# Editing a minibinder against a beetle C-type lectin domain

The starting design is a 74-residue minibinder, modelled with its strands and loops lying against a C-type lectin domain-containing protein from Callosobruchus maculatus.

Target sequence: MKLVSIESLEKSELLVAGLTQFLGDSQSMKFWTSGKRYGNTWIWDSTGYPARYTNWGPGQPSKKGRKKTCIEAVLNITAETLKWNNMDCSVANYFICESPVHSQVHYVEP

Starting design: MTAKEELKEALKEGLKVPFDGKEINIKDEDVEVTVKKIVEKKSKGKTLYIVPADIKPKKNAPPEIKKLLEAIKN

Modelled complex:
Amino acid sequence: MKLVSIESLEKSELLVAGLTQFLGDSQSMKFWTSGKRYGNTWIWDSTGYPARYTNWGPGQPSKKGRKKTCIEAVLNITAETLKWNNMDCSVANYFICESPVHSQVHYVEP
Amino acid sequence: MTAKEELKEALKEGLKVPFDGKEINIKDEDVEVTVKKIVEKKSKGKTLYIVPADIKPKKNAPPEIKKLLEAIKN
Repeated sequence: MKLVSIESLEKSELLVAGLTQFLGDSQSMKFWTSGKRYGNTWIWDSTGYPARYTNWGPGQPSKKGRKKTCIEAVLNITAETLKWNNMDCSVANYFICESPVHSQVHYVEP
Repeated sequence: MTAKEELKEALKEGLKVPFDGKEINIKDEDVEVTVKKIVEKKSKGKTLYIVPADIKPKKNAPPEIKKLLEAIKN
């Protein structure tokens, strides 16, 4: 099992729809993905592939912080967006993981 | 196979989560898992299952697991 990767607009939209349906009345949610920076390249550790699809939030990725090497996703329920920030990997965060089999299982801790 | 059984089986291999400047490996043996209501989302022939779960450390869980799970709660 590995942290979620957001490789396409289609997957991003499925995550938004499913998480919004689960969360109901919540305004937003942040969670760790498998995305990490290696040098100047963002890679999904779960797949080993570089991130070709990106959806960085305003002013992201931050250029000021060599320790901000982890990708967090931010779900905004009202806007129906899933934008990314780079963050210090030492920060505690919720996380979503997925199974590589056809029965994809994504876990969200409230 | 149920979602809980699938989750527990996947956790036997471990789940690496960033915390406190390192990667913490969460394993089935270290935690108790409670699966909540499953959400199924279908689009364009694809199906996504979202399985919300509460994860609690077992008594004998490594200190780093306890620290991680407590930090998430706060």

The binder's first strand, including Leu15, Val17 and Pro18, covers a largely hydrophobic target patch containing Met1, Leu3, Trp32 and Phe95. Binder residues Val39, Lys41, Leu48, Ile50 and Pro52 line a target helix, from Leu14 to Phe22.

Every structure and effect described here comes from computer prediction, with nothing measured. Each trial edits the best design so far, called the parent sequence.

## p.Glu13Arg/p.Lys41Leu

Would p.Glu13Arg/p.Lys41Leu be a gain or a loss for binding? A predicted loss, with no reliable pose. Binder Glu13 only grazes target Met1, while binder Lys41 rests on target Ala17 and Gly18 and hydrogen-bonds to Gln21. Leucine cannot make that bond, but the charge reversal at 13 could also be responsible.

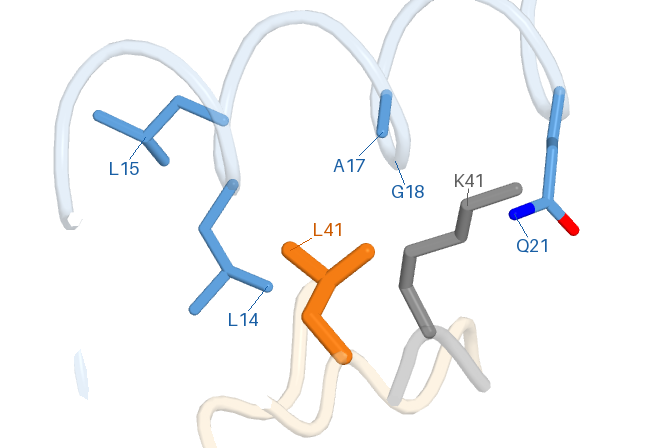
The p.Lys41Leu edit, old side chain gray and new orange, with target Ala17, Gly18 and Gln21 in blue. Only one of the repeated predictions is pictured each time, with dashes for its possible hydrogen bonds; the description keeps to bonds found in a majority of the models.

## p.Ala10Pro/p.Glu23Lys

If we make p.Ala10Pro/p.Glu23Lys, do we lose affinity? Yes, predicted affinity falls, and the binder's placement becomes uncertain. Proline may distort the helix where binder Ala10 meets target Met1. Lysine at 23 could suit target Asp45, but it replaces a salt bridge to target Lys36 with likely repulsion.

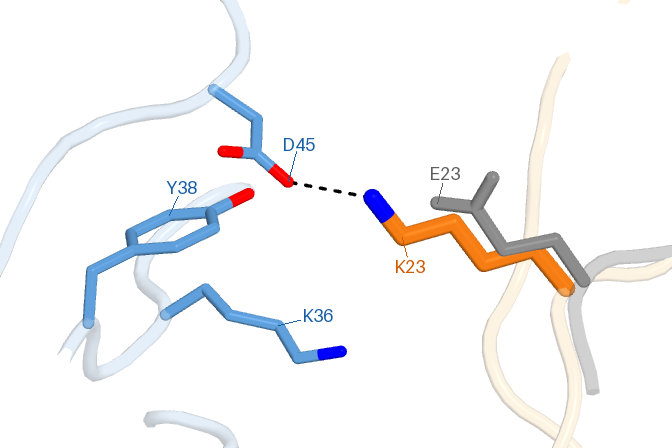
The p.Glu23Lys edit beside target Lys36 and Asp45.

## p.Ala10Trp/p.Ile50Phe

Does p.Ala10Trp/p.Ile50Phe cost us anything? Yes, binding is predicted to weaken, and no convincing complex emerges. In the parent sequence, Ala10 touches target Met1 and Ile50 sits against target Gly18 and Leu19. Either aromatic replacement may be too bulky.

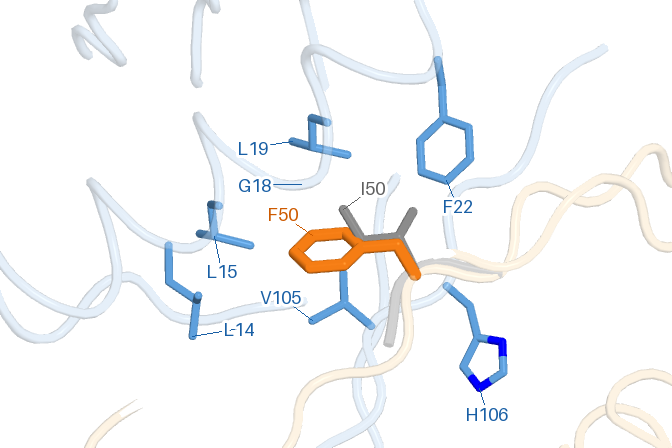
The p.Ile50Phe edit near target Gly18, Leu19 and Phe22.

## p.Asp20Leu/p.Ser43Phe

Is binding gained or reduced with p.Asp20Leu/p.Ser43Phe? Reduced, in the prediction. Binder Phe43 keeps serine's contact with target Leu14 and adds Glu13, but Leu20 loses the backbone hydrogen bond to target Ser90. Binder Ile26 also leaves target Phe95. Since leucine has the same backbone groups as aspartate, the lost bond suggests a shifted loop.

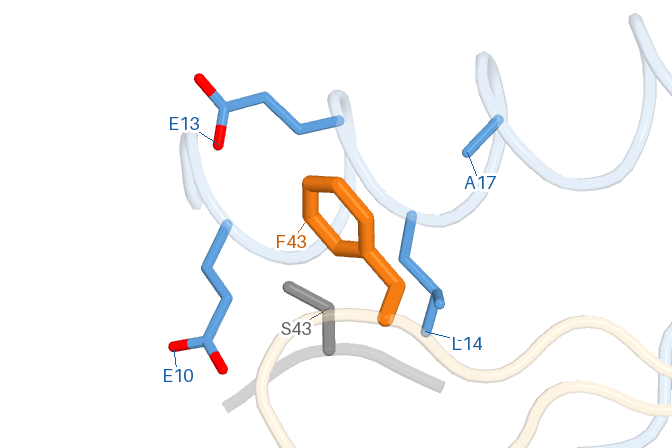
The p.Ser43Phe edit beside target Glu13 and Leu14.

## p.Pro52Glu

What's the likely effect of p.Pro52Glu? Likely no real change in predicted binding. Glutamate keeps proline's contact with target Phe22 and reaches Tyr107, but approaches the similarly charged Glu109. Contacts come and go along the target helix too, perhaps cancelling out. The parent sequence stays.

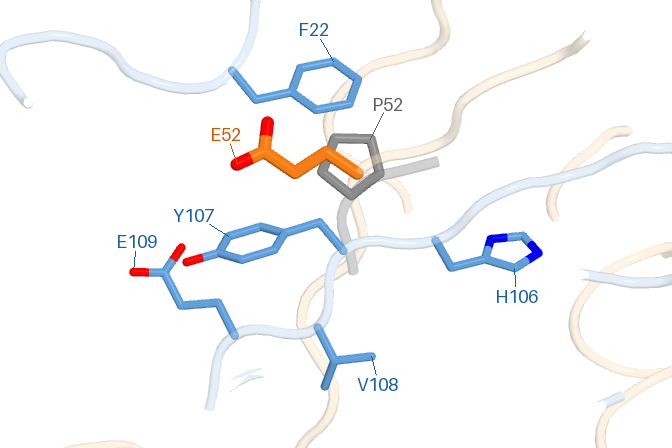
The p.Pro52Glu edit among target Phe22, Tyr107 and Glu109.

## p.Pro18Phe/p.Val39Thr

Would p.Pro18Phe/p.Val39Thr help or hurt binding? It hurts badly in the prediction, leaving no trustworthy pose. Binder Pro18 nestles against target Trp32, Cys70 and Cys89, where phenylalanine may not fit. Threonine, meanwhile, puts a hydroxyl where binder Val39 meets target Gln21 and Phe22. Either edit could do the damage.

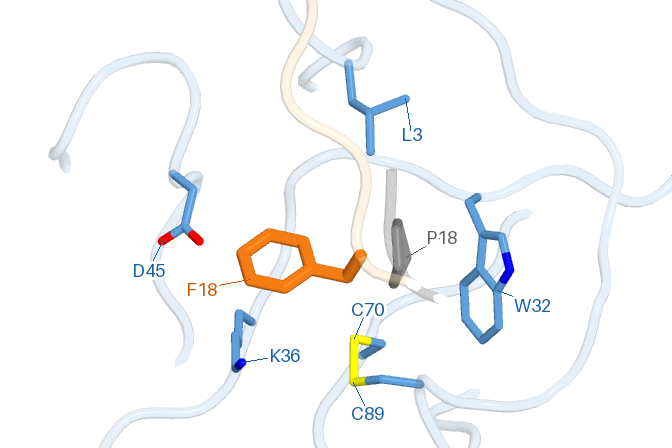
The p.Pro18Phe edit against target Trp32, Cys70 and Cys89.

## p.Tyr49Arg/p.Pro52Phe

If we make p.Tyr49Arg/p.Pro52Phe, do we lose affinity? No, we are predicted to gain it, and both edits enter the parent sequence. Binder Phe52 covers target Leu19 as well as the Phe22 that proline touched, a plausible hydrophobic benefit. Binder Arg49, like the tyrosine before it, only brushes the target's C-terminal strand. The trial cannot separate their contributions.

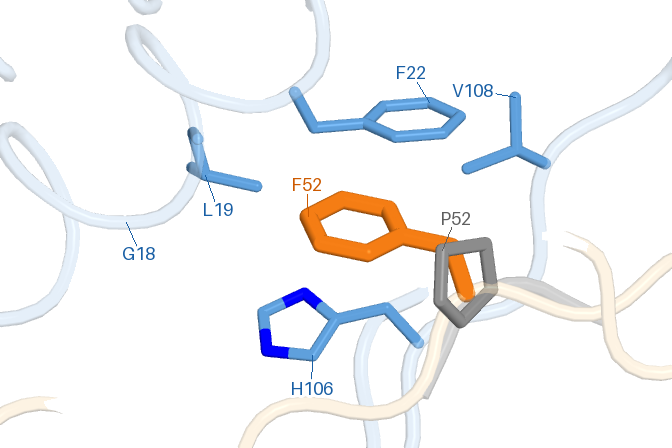
The p.Pro52Phe edit beside target Leu19 and Phe22.

## p.Lys41Glu/p.Val51Ile

Does p.Lys41Glu/p.Val51Ile cost us anything? No, predicted binding holds, though neither edit is kept. Binder Glu41 preserves lysine's contacts with target Ala17, Gly18 and Gln21, suggesting that positive charge is unnecessary here. Binder Ile51 forms a backbone hydrogen bond with target His106, which valine only skimmed, without a net benefit.

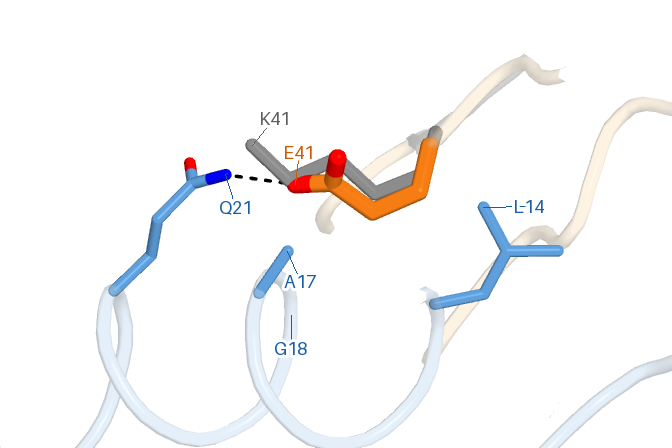
The p.Lys41Glu edit facing target Ala17, Gly18 and Gln21.

## p.Leu15Val/p.Val39Ile

Is binding gained or reduced with p.Leu15Val/p.Val39Ile? Gained, by the prediction, and both edits carry forward. The smaller binder Val15 gives up target Phe95 but retains Met1, Lys2, Leu3 and Cys97. Binder Ile39 extends valine's contact with target Gln21 to Gly18 and Phe22. Fuller coverage of the helix may explain the gain, though valine's preference for strands could also help.

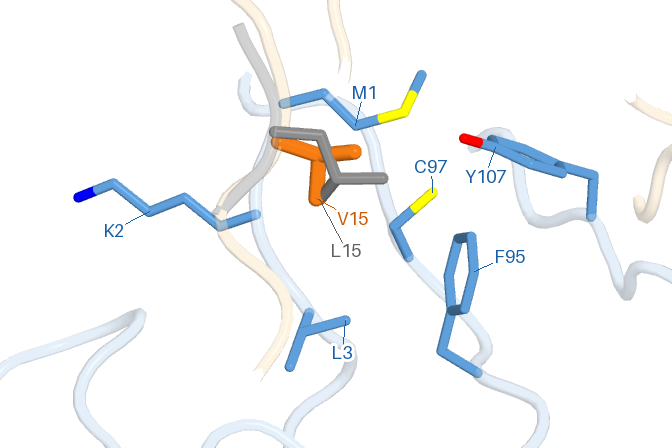
The p.Leu15Val edit near target Met1, Leu3, Phe95 and Cys97.

## p.Leu48Phe/p.Phe52Tyr

What's the likely effect of p.Leu48Phe/p.Phe52Tyr? Predicted binding stays about level, so the parent sequence stands. Binder Phe48 touches the same target Leu14 and Gln104 as leucine. Binder Tyr52 trades target Leu19 for His106 while keeping Phe22 and Val108. Both positions seem to have some room for alternatives.

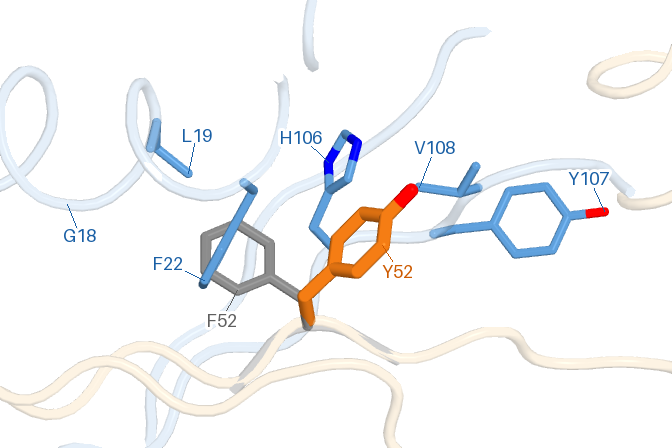
The p.Phe52Tyr edit among target Leu19, Phe22, His106 and Val108.

## p.Ala10Gly/p.Lys41Arg

Would p.Ala10Gly/p.Lys41Arg be a gain or a loss? Neither is predicted, and the edits are dropped. Binder Ala10 now only grazes target Met1 and Ser99, so glycine has little contact to lose. Binder Arg41 leaves target Ala17 and Gly18 but, like lysine and glutamate, can hydrogen-bond to Gln21.

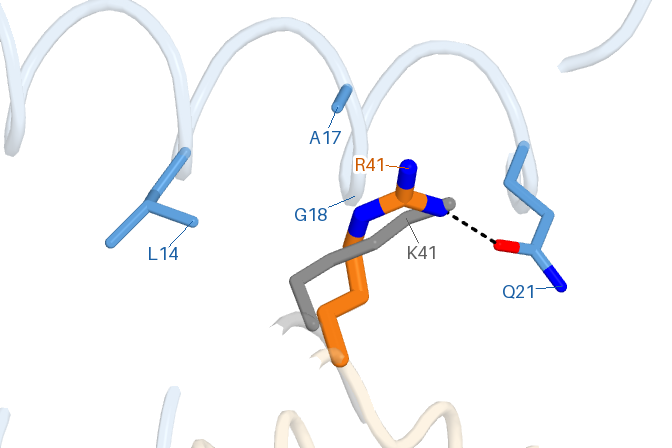
The p.Lys41Arg edit near target Ala17, Gly18 and Gln21.

## p.Leu7Val/p.Asp54Ile

If we make p.Leu7Val/p.Asp54Ile, do we lose affinity? Yes, modelled affinity drops. Binder residue 7 moves from target Tyr107 to His106, and residue 54 from target Pro110 to Glu109. More tellingly, binder Arg49, Val51 and Ala53 lose backbone hydrogen bonds to target Gln104, His106 and Val108. That lost strand pairing probably explains the decline, whichever edit causes it.

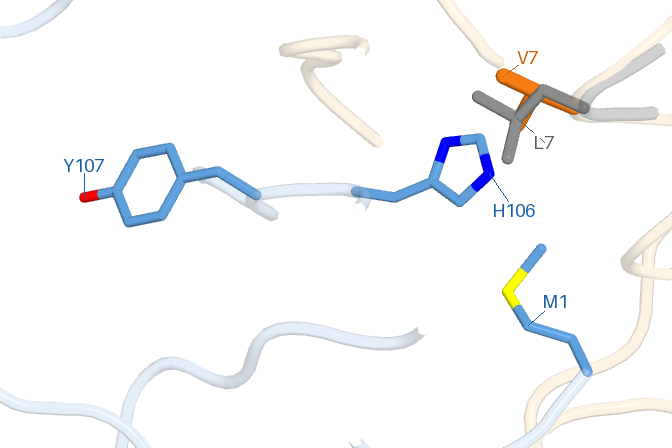
The p.Leu7Val edit near target Met1, His106 and Tyr107.

## p.Phe52Leu

Does p.Phe52Leu cost us anything? No, binding is expected to hold, and the parent sequence is retained. Leucine keeps target Phe22 but loses Leu19 and Val108. A new salt bridge from binder Lys46 to target Glu10 may compensate. An aromatic ring at 52 appears dispensable.

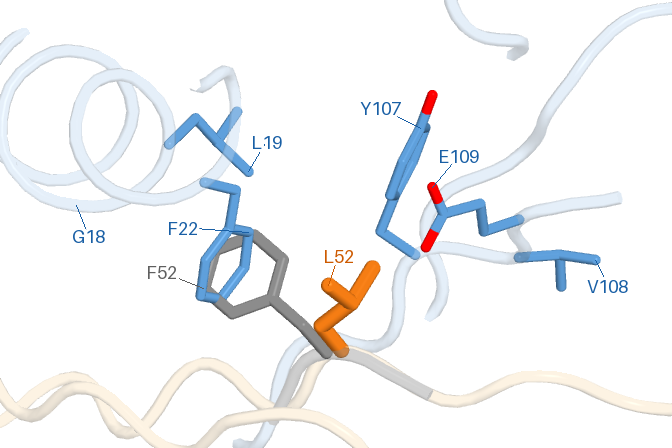
The p.Phe52Leu edit near target Leu19, Phe22 and Val108.

## p.Asp54Pro

Is binding gained or reduced with p.Asp54Pro? The prediction is a gain, and proline joins the parent sequence. Aspartate rests on target Pro110, whereas proline only skims Glu109, so direct contact doesn't explain it. The strand pairing shifts, with binder Val51 bonding to target Val105 instead of His106. Isoleucine also removes the charge, yet its trial fared worse, so proline's constrained backbone may be what matters, although that earlier trial included another edit.

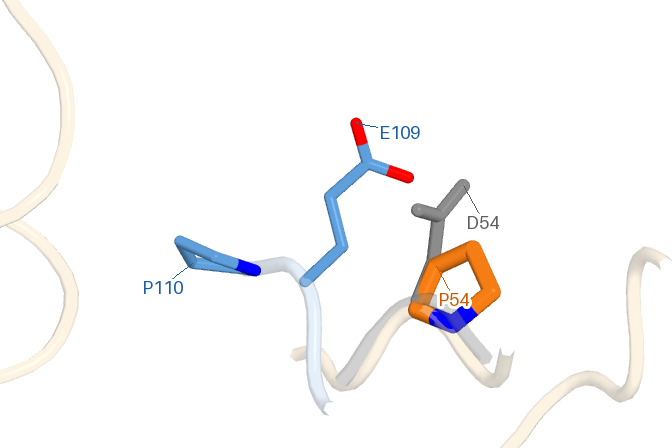
The p.Asp54Pro edit beside target Glu109 and Pro110.

## p.Gly45Ser/p.Pro63Glu

What's the likely effect of p.Gly45Ser/p.Pro63Glu? Likely stronger binding, according to the prediction, and both edits are kept. Binder Gly45 has no lasting target contact, but serine hydrogen-bonds to target Glu10 through both backbone and side chain. Neighboring Lys46 settles against target Lys11 and Leu14. Binder residue 63 makes no steady contact either way, which points toward serine without proving it.

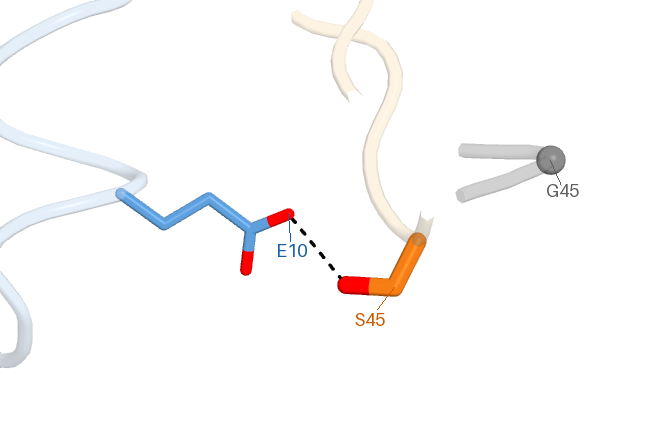
The p.Gly45Ser edit at target Glu10, with the old binder overlaid on the new pose.

## p.Leu69Asp

Would p.Leu69Asp be a gain or a loss? A large predicted loss, with no dependable pose. Binder Leu69 hardly touches target Val108, so its interface contacts cannot account for this. Leucine may instead hold its helix against the binder's core, where a charged aspartate would be costly to bury.

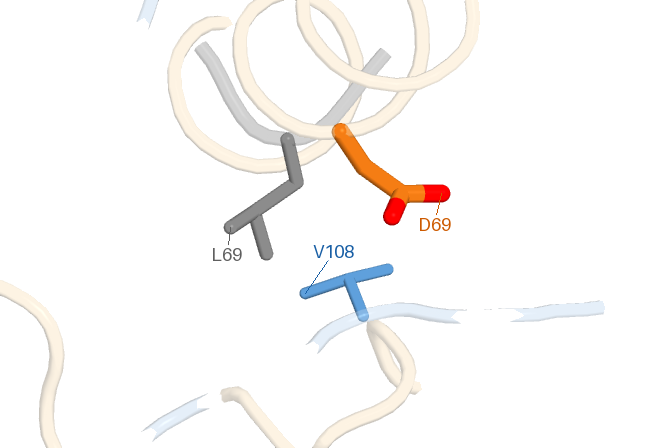
The p.Leu69Asp edit near target Val108.

## p.Ile72Pro

If we make p.Ile72Pro, do we lose affinity? No, predicted affinity is preserved, though the edit is not adopted. Binder Ile72 lies against target Asn93, Tyr94, Phe95 and Val108, while proline only brushes Ala92. Binder Lys73 moves onto target Ala92, Asn93 and Tyr94, apparently filling in. A helix-breaking residue may also matter less so near the chain's end.

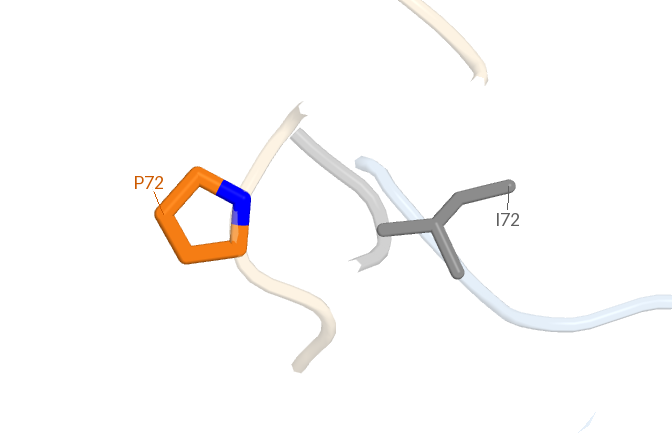
The p.Ile72Pro edit, with the old binder overlaid on the new pose and no target residue near enough to draw.

## p.Ala10Val/p.Ser45Arg

Does p.Ala10Val/p.Ser45Arg cost us anything? Yes, predicted binding declines. Binder Val10 makes fuller contact with target Met1 than alanine does, though valine is less suited to a helix. Binder Arg45 keeps the backbone bond to target Glu10 but loses serine's side-chain bond, despite bringing a complementary charge. Either edit may contribute.

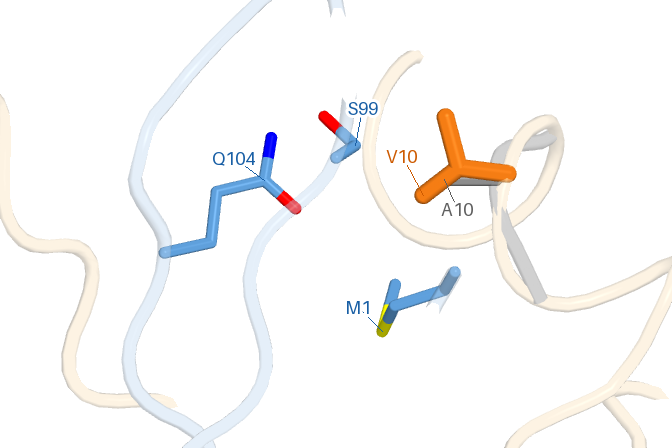
The p.Ala10Val edit near target Met1, Ser99 and Gln104.

## What this target wants from a binder

The best design carries p.Leu15Val/p.Val39Ile/p.Gly45Ser/p.Tyr49Arg/p.Pro52Phe/p.Asp54Pro/p.Pro63Glu. Its interface is confidently modelled, and its predicted binding is far better than the starting design's.

Final design: MTAKEELKEALKEGVKVPFDGKEINIKDEDVEVTVKKIIEKKSKSKTLRIVFAPIKPKKNAPEEIKKLLEAIKN

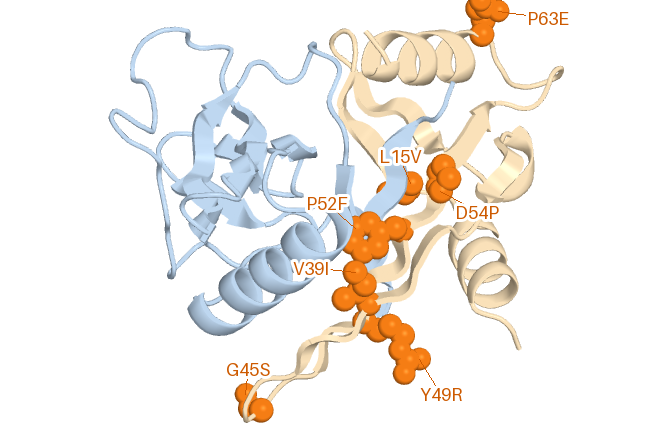
The final complex, target pale blue and binder pale orange, with side chains that differ from the start as orange spheres.

The predictions favor compact hydrophobic residues on the binder's first strand: Val15, Val17 and Pro18 cover the target patch around Met1, Trp32 and Phe95. Nearby, binder Phe19 and Asp20 make backbone bonds to target Cys89 and Ser90, and binder Glu23 pairs with target Lys36.

Along the target helix, they favor hydrophobic side chains at binder positions 39, 48, 50 and 52, with some freedom at 48 and 52. Long polar residues of either charge are tolerated at 41, and a small hydrogen-bond donor at 45 appears to suit target Glu10. Binder residues 49 to 55 pair with the target's C-terminal strand, where proline at 54 improves predicted binding on its own.

The clearest thing to avoid is aspartate in place of binder Leu69. More tentatively, because the edits came in pairs, the predictions discourage residues larger than alanine at 10, aromatic bulk at 18 or 50, lysine at 23, and changes that undo backbone bonds to the target without replacing them.